# Mutating a minibinder against a DUF309 protein

One arginine stood out at the site on the target, a DUF309 domain-containing protein from a Deltaproteobacteria bacterium. It met an asparagine, an aspartate and a phenylalanine of the starting design, a 63-residue minibinder with two helices joined by a loop. All structures and binding outcomes here were computed by a model, not measured.

Target sequence: MADALDLIRSRQWFEAHESLEDLWREAEGKRRRHLQGLLHIVVSLEHLRRGNPRGCQGQWDKARQRLADVPPCFAGLEIPGWMDELEVFFRRLDLAAAAEARLFTQPIPEIETWPIPALAQDNSTMR

Starting binder: PTREEIEQAIRDYLRARSNLAQDYEWYVRKGQNPFKSMFFQVAAENFAEARERLIRLLEEAAQ

Every mutation was in the binder, and each variant was compared with its parent, the best design at that point.

## Ser37→Asp + Phe39→Met

Loop residue Ser37 hydrogen-bonded to target Glu21, while Phe39 on helix 2 lay against target Phe14, His17, Val43, Glu46, His47 and Arg50. After both mutations, the binder showed a large gain in predicted affinity and became the parent.

Asp37 hydrogen-bonded to target His17, despite the like charge of Glu21 nearby, and Met39 kept most of the ring's contacts. Flexible methionine may have fitted this pocket better, but neither mutation was tested alone.

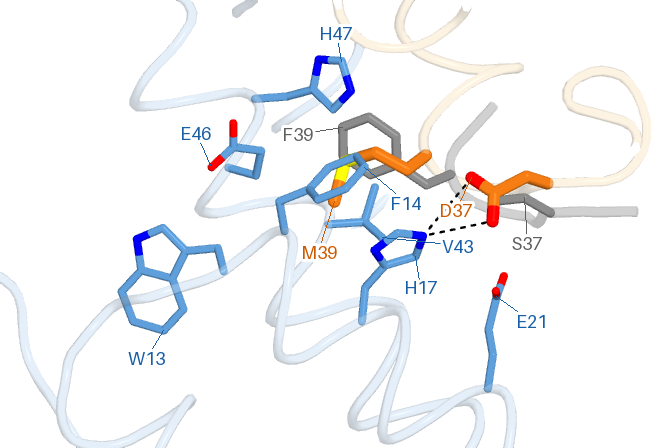
Ser37→Asp + Phe39→Met near target Phe14, His17, Glu21 and His47, with old side chains gray, new ones orange and target residues blue. Dashes in these pictures mark polar contacts in a single prediction; some don't hold up in repeat predictions, and the text doesn't count them.

## Val42→Ser

Val42 on helix 2 touched target Val43, His47, Gly55 and Gln59. When serine was introduced, predicted binding improved, and the mutation was carried forward.

Ser42 hydrogen-bonded to target His47 and Gln59, suggesting that these polar groups preferred a hydroxyl to a methyl. Binder Gln8, Asp12 and Arg15 also gained polar contacts.

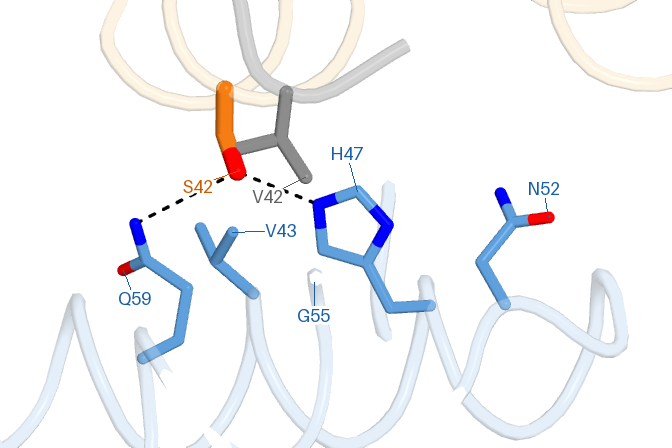
Val42→Ser beside target Val43, His47 and Gln59.

## Asp37→Tyr

Asp37 rested against target His17 and hydrogen-bonded to it. What tyrosine did to predicted binding was reduce it sharply, so the parent stayed.

The variant could not be placed reliably on the target. The ring was perhaps too bulky to reproduce aspartate's short-range bond.

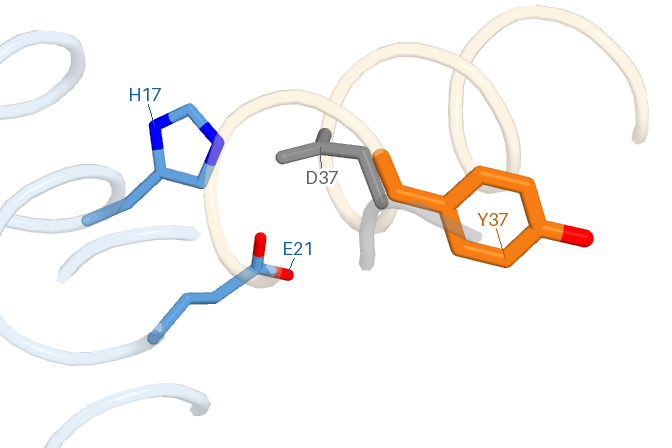
Asp37→Tyr laid onto the parent's pose, near target His17 and Glu21.

## Asn19→Ser

Asn19 on helix 1 leaned on target Arg50. The computed call for serine was weaker binding, and asparagine was kept.

Ser19 only grazed that arginine, probably because it was too short.

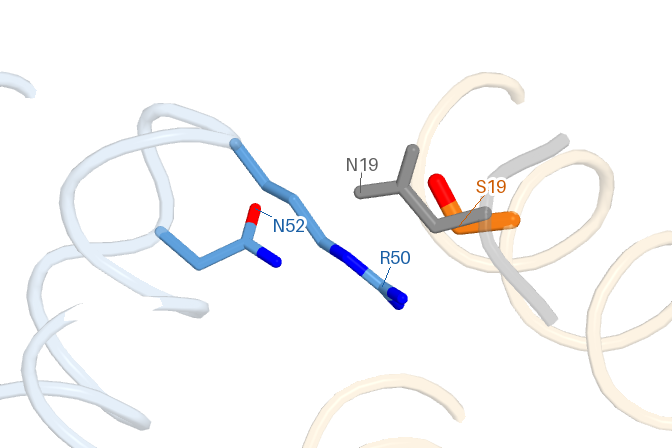
Asn19→Ser beside target Arg50 and Asn52.

## Asp37→Leu + Asn46→Asp

Asp37 bonded to target His17, while Asn46 on helix 2 touched target Asn52 and hydrogen-bonded to Arg102. After these mutations, the binder showed a large loss in predicted affinity, and both were dropped.

No dependable pose emerged. Leucine's side chain could not hydrogen-bond to the histidine, a plausible cause, though Asp46 may have contributed.

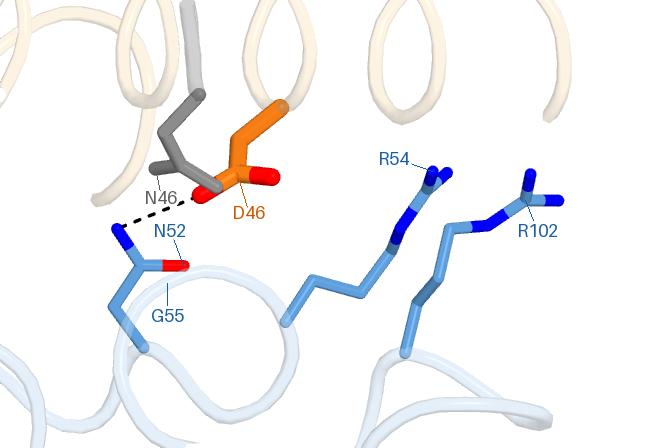
Asn46→Asp near target Asn52, Arg54 and Arg102.

## Gln8→Lys

Gln8 on helix 1 hydrogen-bonded to the backbone of target Arg102 and lay against Leu103. When lysine was introduced, modelled binding weakened greatly, so glutamine stayed.

Lys8 kept only the leucine contact, and binder Asp12, Asn46 and Glu49 all lost their bonds to target Arg102. The added positive charge may have displaced that arginine.

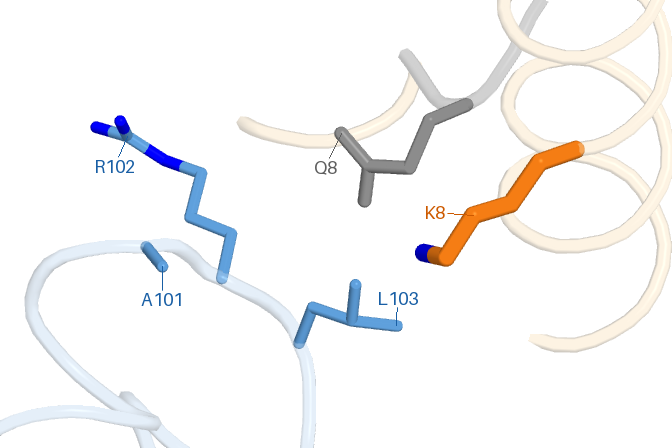
Gln8→Lys beside target Ala101, Arg102 and Leu103.

## Gln32→Gly + Asp37→Ile + Arg53→Lys

In the loop, Gln32 brushed target Glu18 and Asp37 bonded to His17; on helix 2, Arg53 sat near the like-charged target Arg102. What this variant did to expected binding was cut it severely, and it was discarded.

Its placement was uncertain. Replacing Asp37 again seemed a likely cause, although the three effects could not be separated.

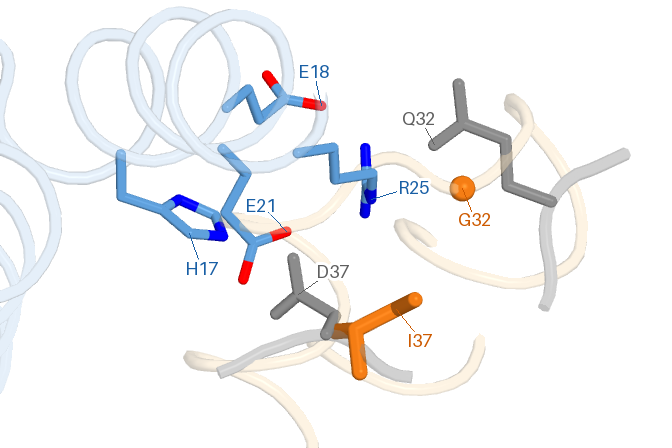
Gln32→Gly + Asp37→Ile laid onto the parent's pose, near target His17, Glu18 and Glu21.

## Asp37→Glu + Ser42→Gln

Asp37 hydrogen-bonded to target His17, and Ser42 to target His47 and Gln59. For this pair, the computed call was much weaker binding, and the parent stood.

The model found no trustworthy arrangement. Both replacements stayed polar but grew longer, suggesting that size mattered at one or both positions.

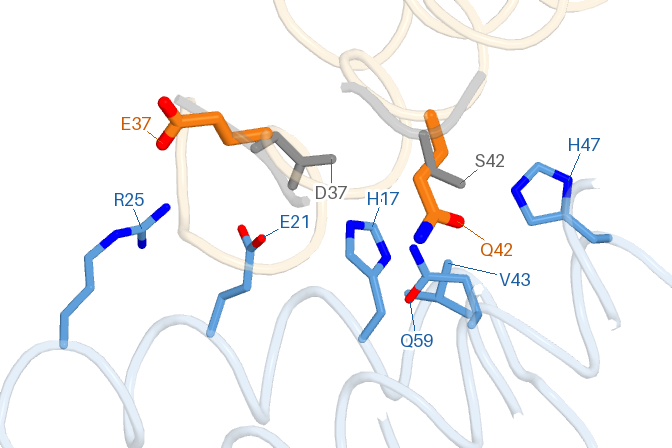
Asp37→Glu + Ser42→Gln laid onto the parent's pose, near target His17, Glu21, His47 and Gln59.

## Lys36→Gln

Loop residue Lys36 made only glancing contact with target Glu21 and Arg25. After mutation to glutamine, predicted affinity was about level with the parent, which was retained.

A backbone hydrogen bond to target Arg25 appeared but evidently added little.

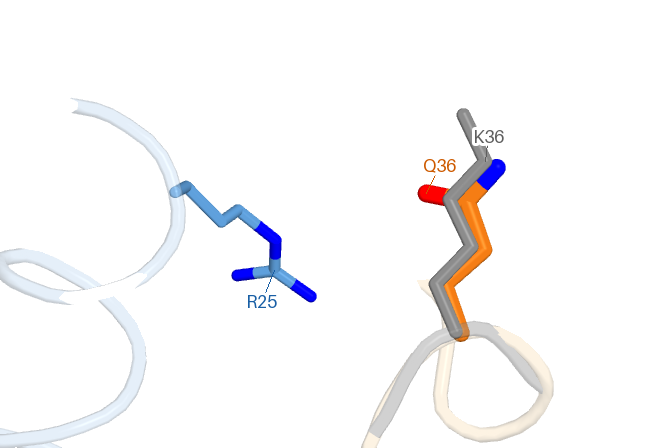
Lys36→Gln beside target Arg25.

## Ser42→Asp + Ala50→Leu

On helix 2, Ser42 bonded to target His47 and Gln59, and Ala50 scarcely reached target Arg102. When the pair was introduced, predicted binding fell steeply, and neither mutation was kept.

Asp42 preserved both hydrogen bonds and Leu50 found no stable partner, while binder Gln8, Asp12 and Arg15 lost polar contacts. Extra charge or bulk may have disturbed the seating of helix 1.

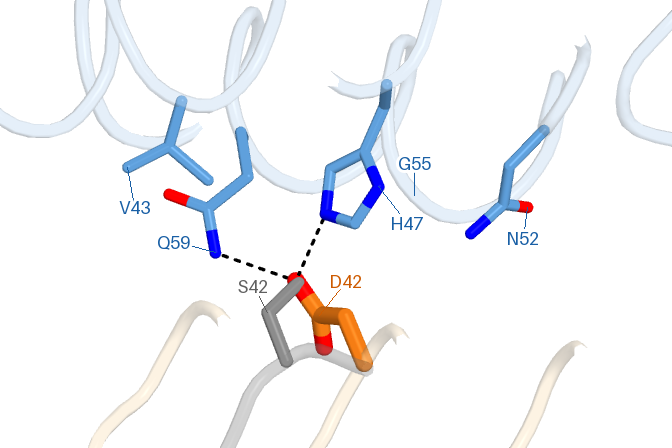
Ser42→Asp beside target Val43, His47 and Gln59.

## Ala43→Val + Asn46→Trp + Arg53→His

Along helix 2, Ala43 skimmed target His47 and Arg50, Asn46 contacted target Asn52 and Arg102, and Arg53 sat close to that same Arg102. What this variant did to predicted binding was improve it, making it the new parent.

Binder Val43 remained peripheral, Trp46 lay against target Asn52, and His53 touched and hydrogen-bonded to target Arg102. Binder Asn19 gained a hydrogen bond to target Arg50, while Asp12 lost its salt bridge. Relief of charge repulsion at position 53 may have helped, but no mutation was isolated.

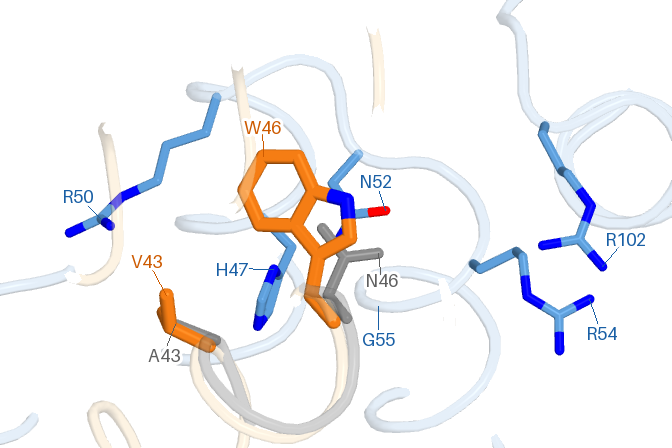
Ala43→Val + Asn46→Trp near target His47, Arg50, Asn52 and Arg102.

## Lys36→Glu

Lys36 still hovered at the edge of target Glu21 and Arg25. The computed call for glutamate was essentially unchanged binding, so lysine stayed.

Glu36 was just as loosely engaged, probably explaining why even a charge reversal mattered little.

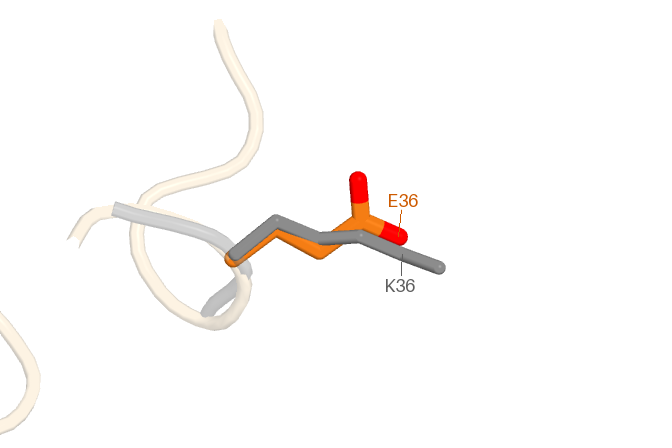
Lys36→Glu, with no target residue close enough to draw.

## Tyr27→Phe

Tyr27 on helix 1 pressed against target Phe14 and hydrogen-bonded to His17. After mutation to phenylalanine, the binder roughly matched the parent in predicted affinity and was not carried forward.

Phe27 kept the ring contact without the hydrogen bond, implying that the hydroxyl was dispensable.

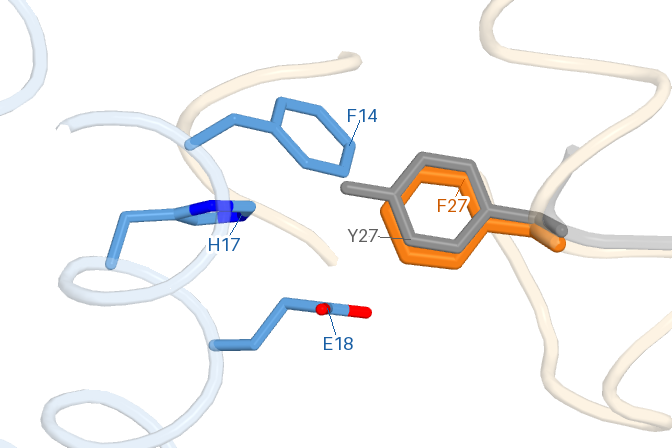
Tyr27→Phe beside target Phe14, His17 and Glu18.

## Asp23→Gln + Trp26→Tyr + Trp46→Ser

On helix 1, Asp23 formed a salt bridge with target Arg50 and Trp26 touched target Phe14; on helix 2, Trp46 met target Asn52. When all three mutations were introduced, modelled binding weakened, and the parent remained.

Gln23, Tyr26 and Ser46 hydrogen-bonded to target Arg50, Glu18 and Asn52, respectively. These bonds may not have repaid the loss of a charge pair and two broad rings.

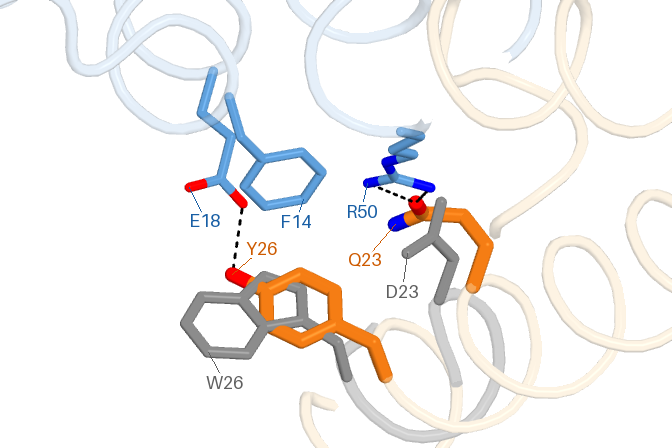
Asp23→Gln + Trp26→Tyr near target Phe14, Glu18 and Arg50.

## Asp23→Asn + Met38→Gln

Asp23 paired with target Arg50, while Met38 on helix 2 nestled against target Leu39 and His40 and made a backbone hydrogen bond with Glu21. What this variant did to expected binding was reduce it, and it was set aside.

Asn23 traded the salt bridge for a hydrogen bond. Gln38 kept the backbone bond and reached target Gln36, but left Leu39 and His40. Either the lost charge or the lost nonpolar contact could have been responsible.

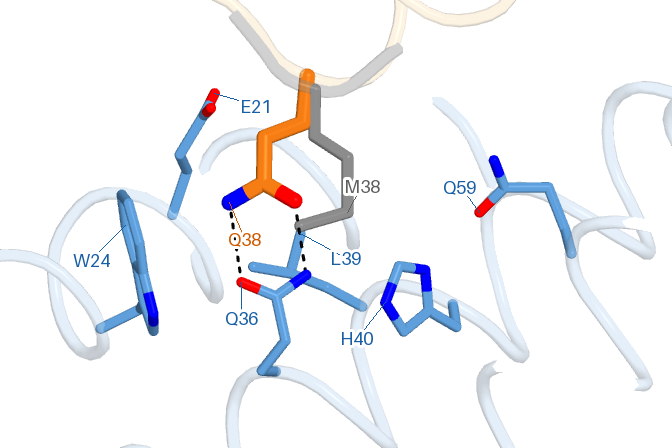
Met38→Gln near target Glu21, Gln36, Leu39 and His40.

## Lys36→Leu + Glu49→Trp

Lys36 lightly touched target Glu21 and Arg25, and Glu49 on helix 2 formed salt bridges with target Arg54 and Arg102. Here the computed call was far weaker binding, and both mutations were dropped.

The binder shifted, with Trp49 against target Arg102 and Leu103 and Leu36 making no lasting contact. Since position 36 had tolerated other changes, the lost salt bridges seemed the likelier cause.

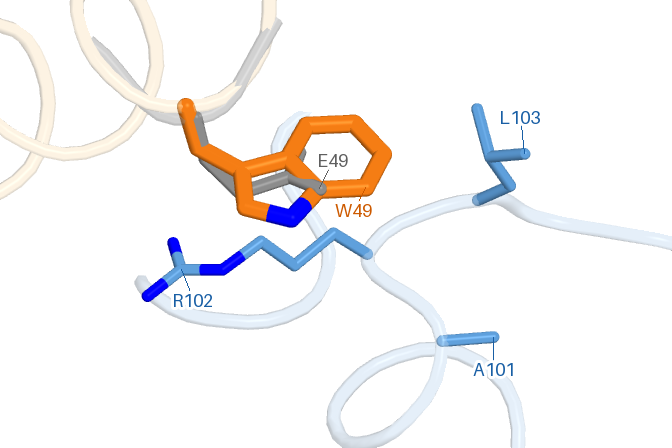
Glu49→Trp near target Ala101, Arg102 and Leu103, with the parent laid onto the new pose.

## Asp37→Arg + Met39→Asp + Trp46→Asp

Asp37 bonded to target His17, Met39 occupied the pocket around target Phe14 and Val43, and Trp46 touched target Asn52. After these mutations, the binder showed a heavy loss in predicted affinity, leaving the parent in place.

No reliable complex was modelled. Burying a carboxylate near target Glu46 was probably costly, though either accompanying mutation could also have hurt.

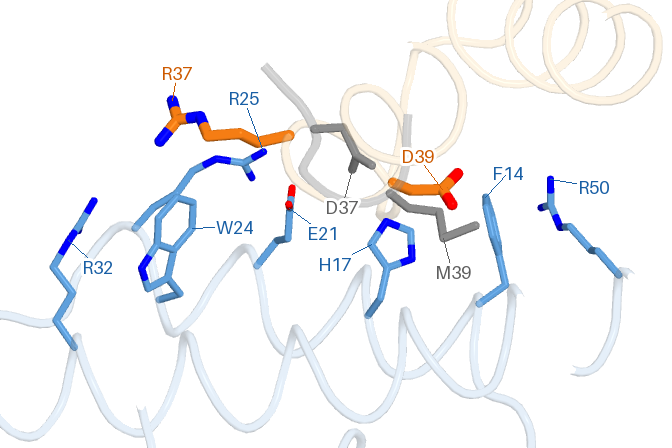
Asp37→Arg + Met39→Asp laid onto the parent's pose, near target Phe14, His17, Glu21 and Arg50.

## Met38→Gly + Val43→Ala + Glu49→Lys

Met38 lay against target Leu39 and His40, binder Val43 brushed target His47 and Arg50, and Glu49 bridged target Arg54 and Arg102. When the three mutations were introduced, predicted binding weakened drastically, and none was kept.

The binder adopted a different pose, with Ala43 on target Trp24 and neither Gly38 nor Lys49 steadily engaged. Removing one side chain and reversing another's charge plausibly released two anchors of helix 2.

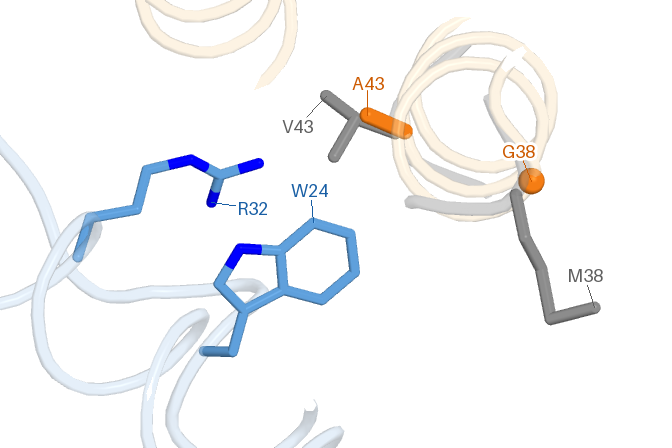
Met38→Gly + Val43→Ala near target Trp24 and Arg32, with the parent laid onto the new pose.

## Ser42→Asn

In this parent, Ser42 touched and hydrogen-bonded to target His47. What asparagine did to predicted binding was reduce it, so serine stayed.

Asn42 touched and hydrogen-bonded to both target His47 and Gln59, so the contacts did not explain the loss.

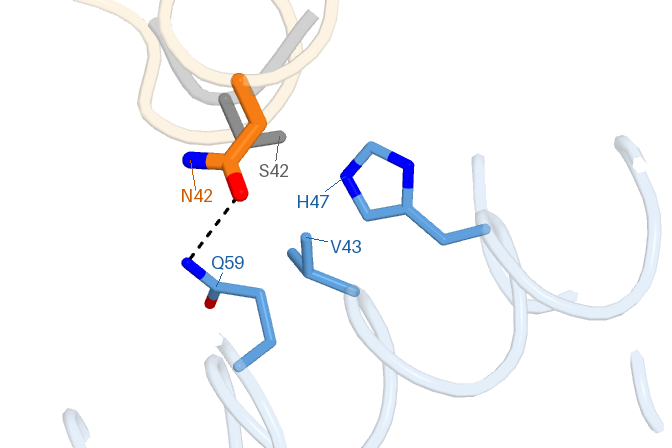
Ser42→Asn beside target Val43, His47 and Gln59.

## The resulting design and the target's preferences

The best design carried Ser37→Asp + Phe39→Met + Val42→Ser + Ala43→Val + Asn46→Trp + Arg53→His. Its interface was modelled with confidence, and its predicted binding far exceeded that of the start.

Final binder: PTREEIEQAIRDYLRARSNLAQDYEWYVRKGQNPFKDMMFQSVAEWFAEAREHLIRLLEEAAQ

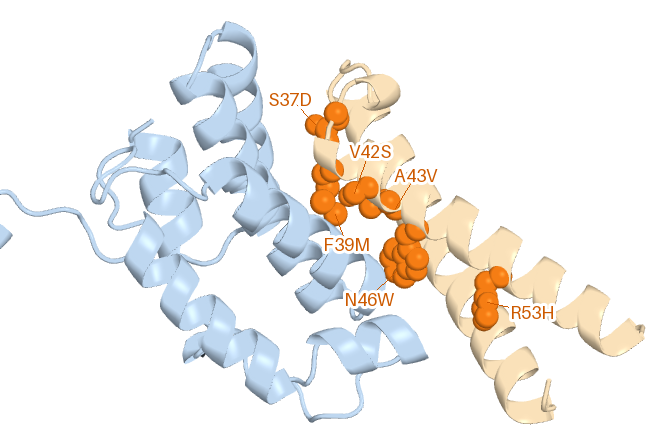
The whole final complex, with the target pale blue, the binder pale orange and side chains that differ from the start as orange spheres.

At the core, the predictions favored binder Asp37 against target His17, methionines at 38 and 39 against the surfaces around target Leu39 and Phe14, and a small, polar Ser42 beside target His47. Aromatic rings at binder 26 and 27 covered Phe14, while position 36 tolerated changes of charge.

Around the target's arginines, the predictions favored acidic or neutral polar partners: binder Asn19 and Asp23 for Arg50, Glu49 for Arg54 and Arg102, and Gln8 near Arg102. Binder Val43, Trp46 and His53 were supported as a set.

The predictions argued against lysine at binder position 8, serine at 19, anything bulkier than aspartate at 37 and anything larger than serine at 42. On evidence from combined mutations only, they also favored keeping both methionines and the negative charges at 23 and 49.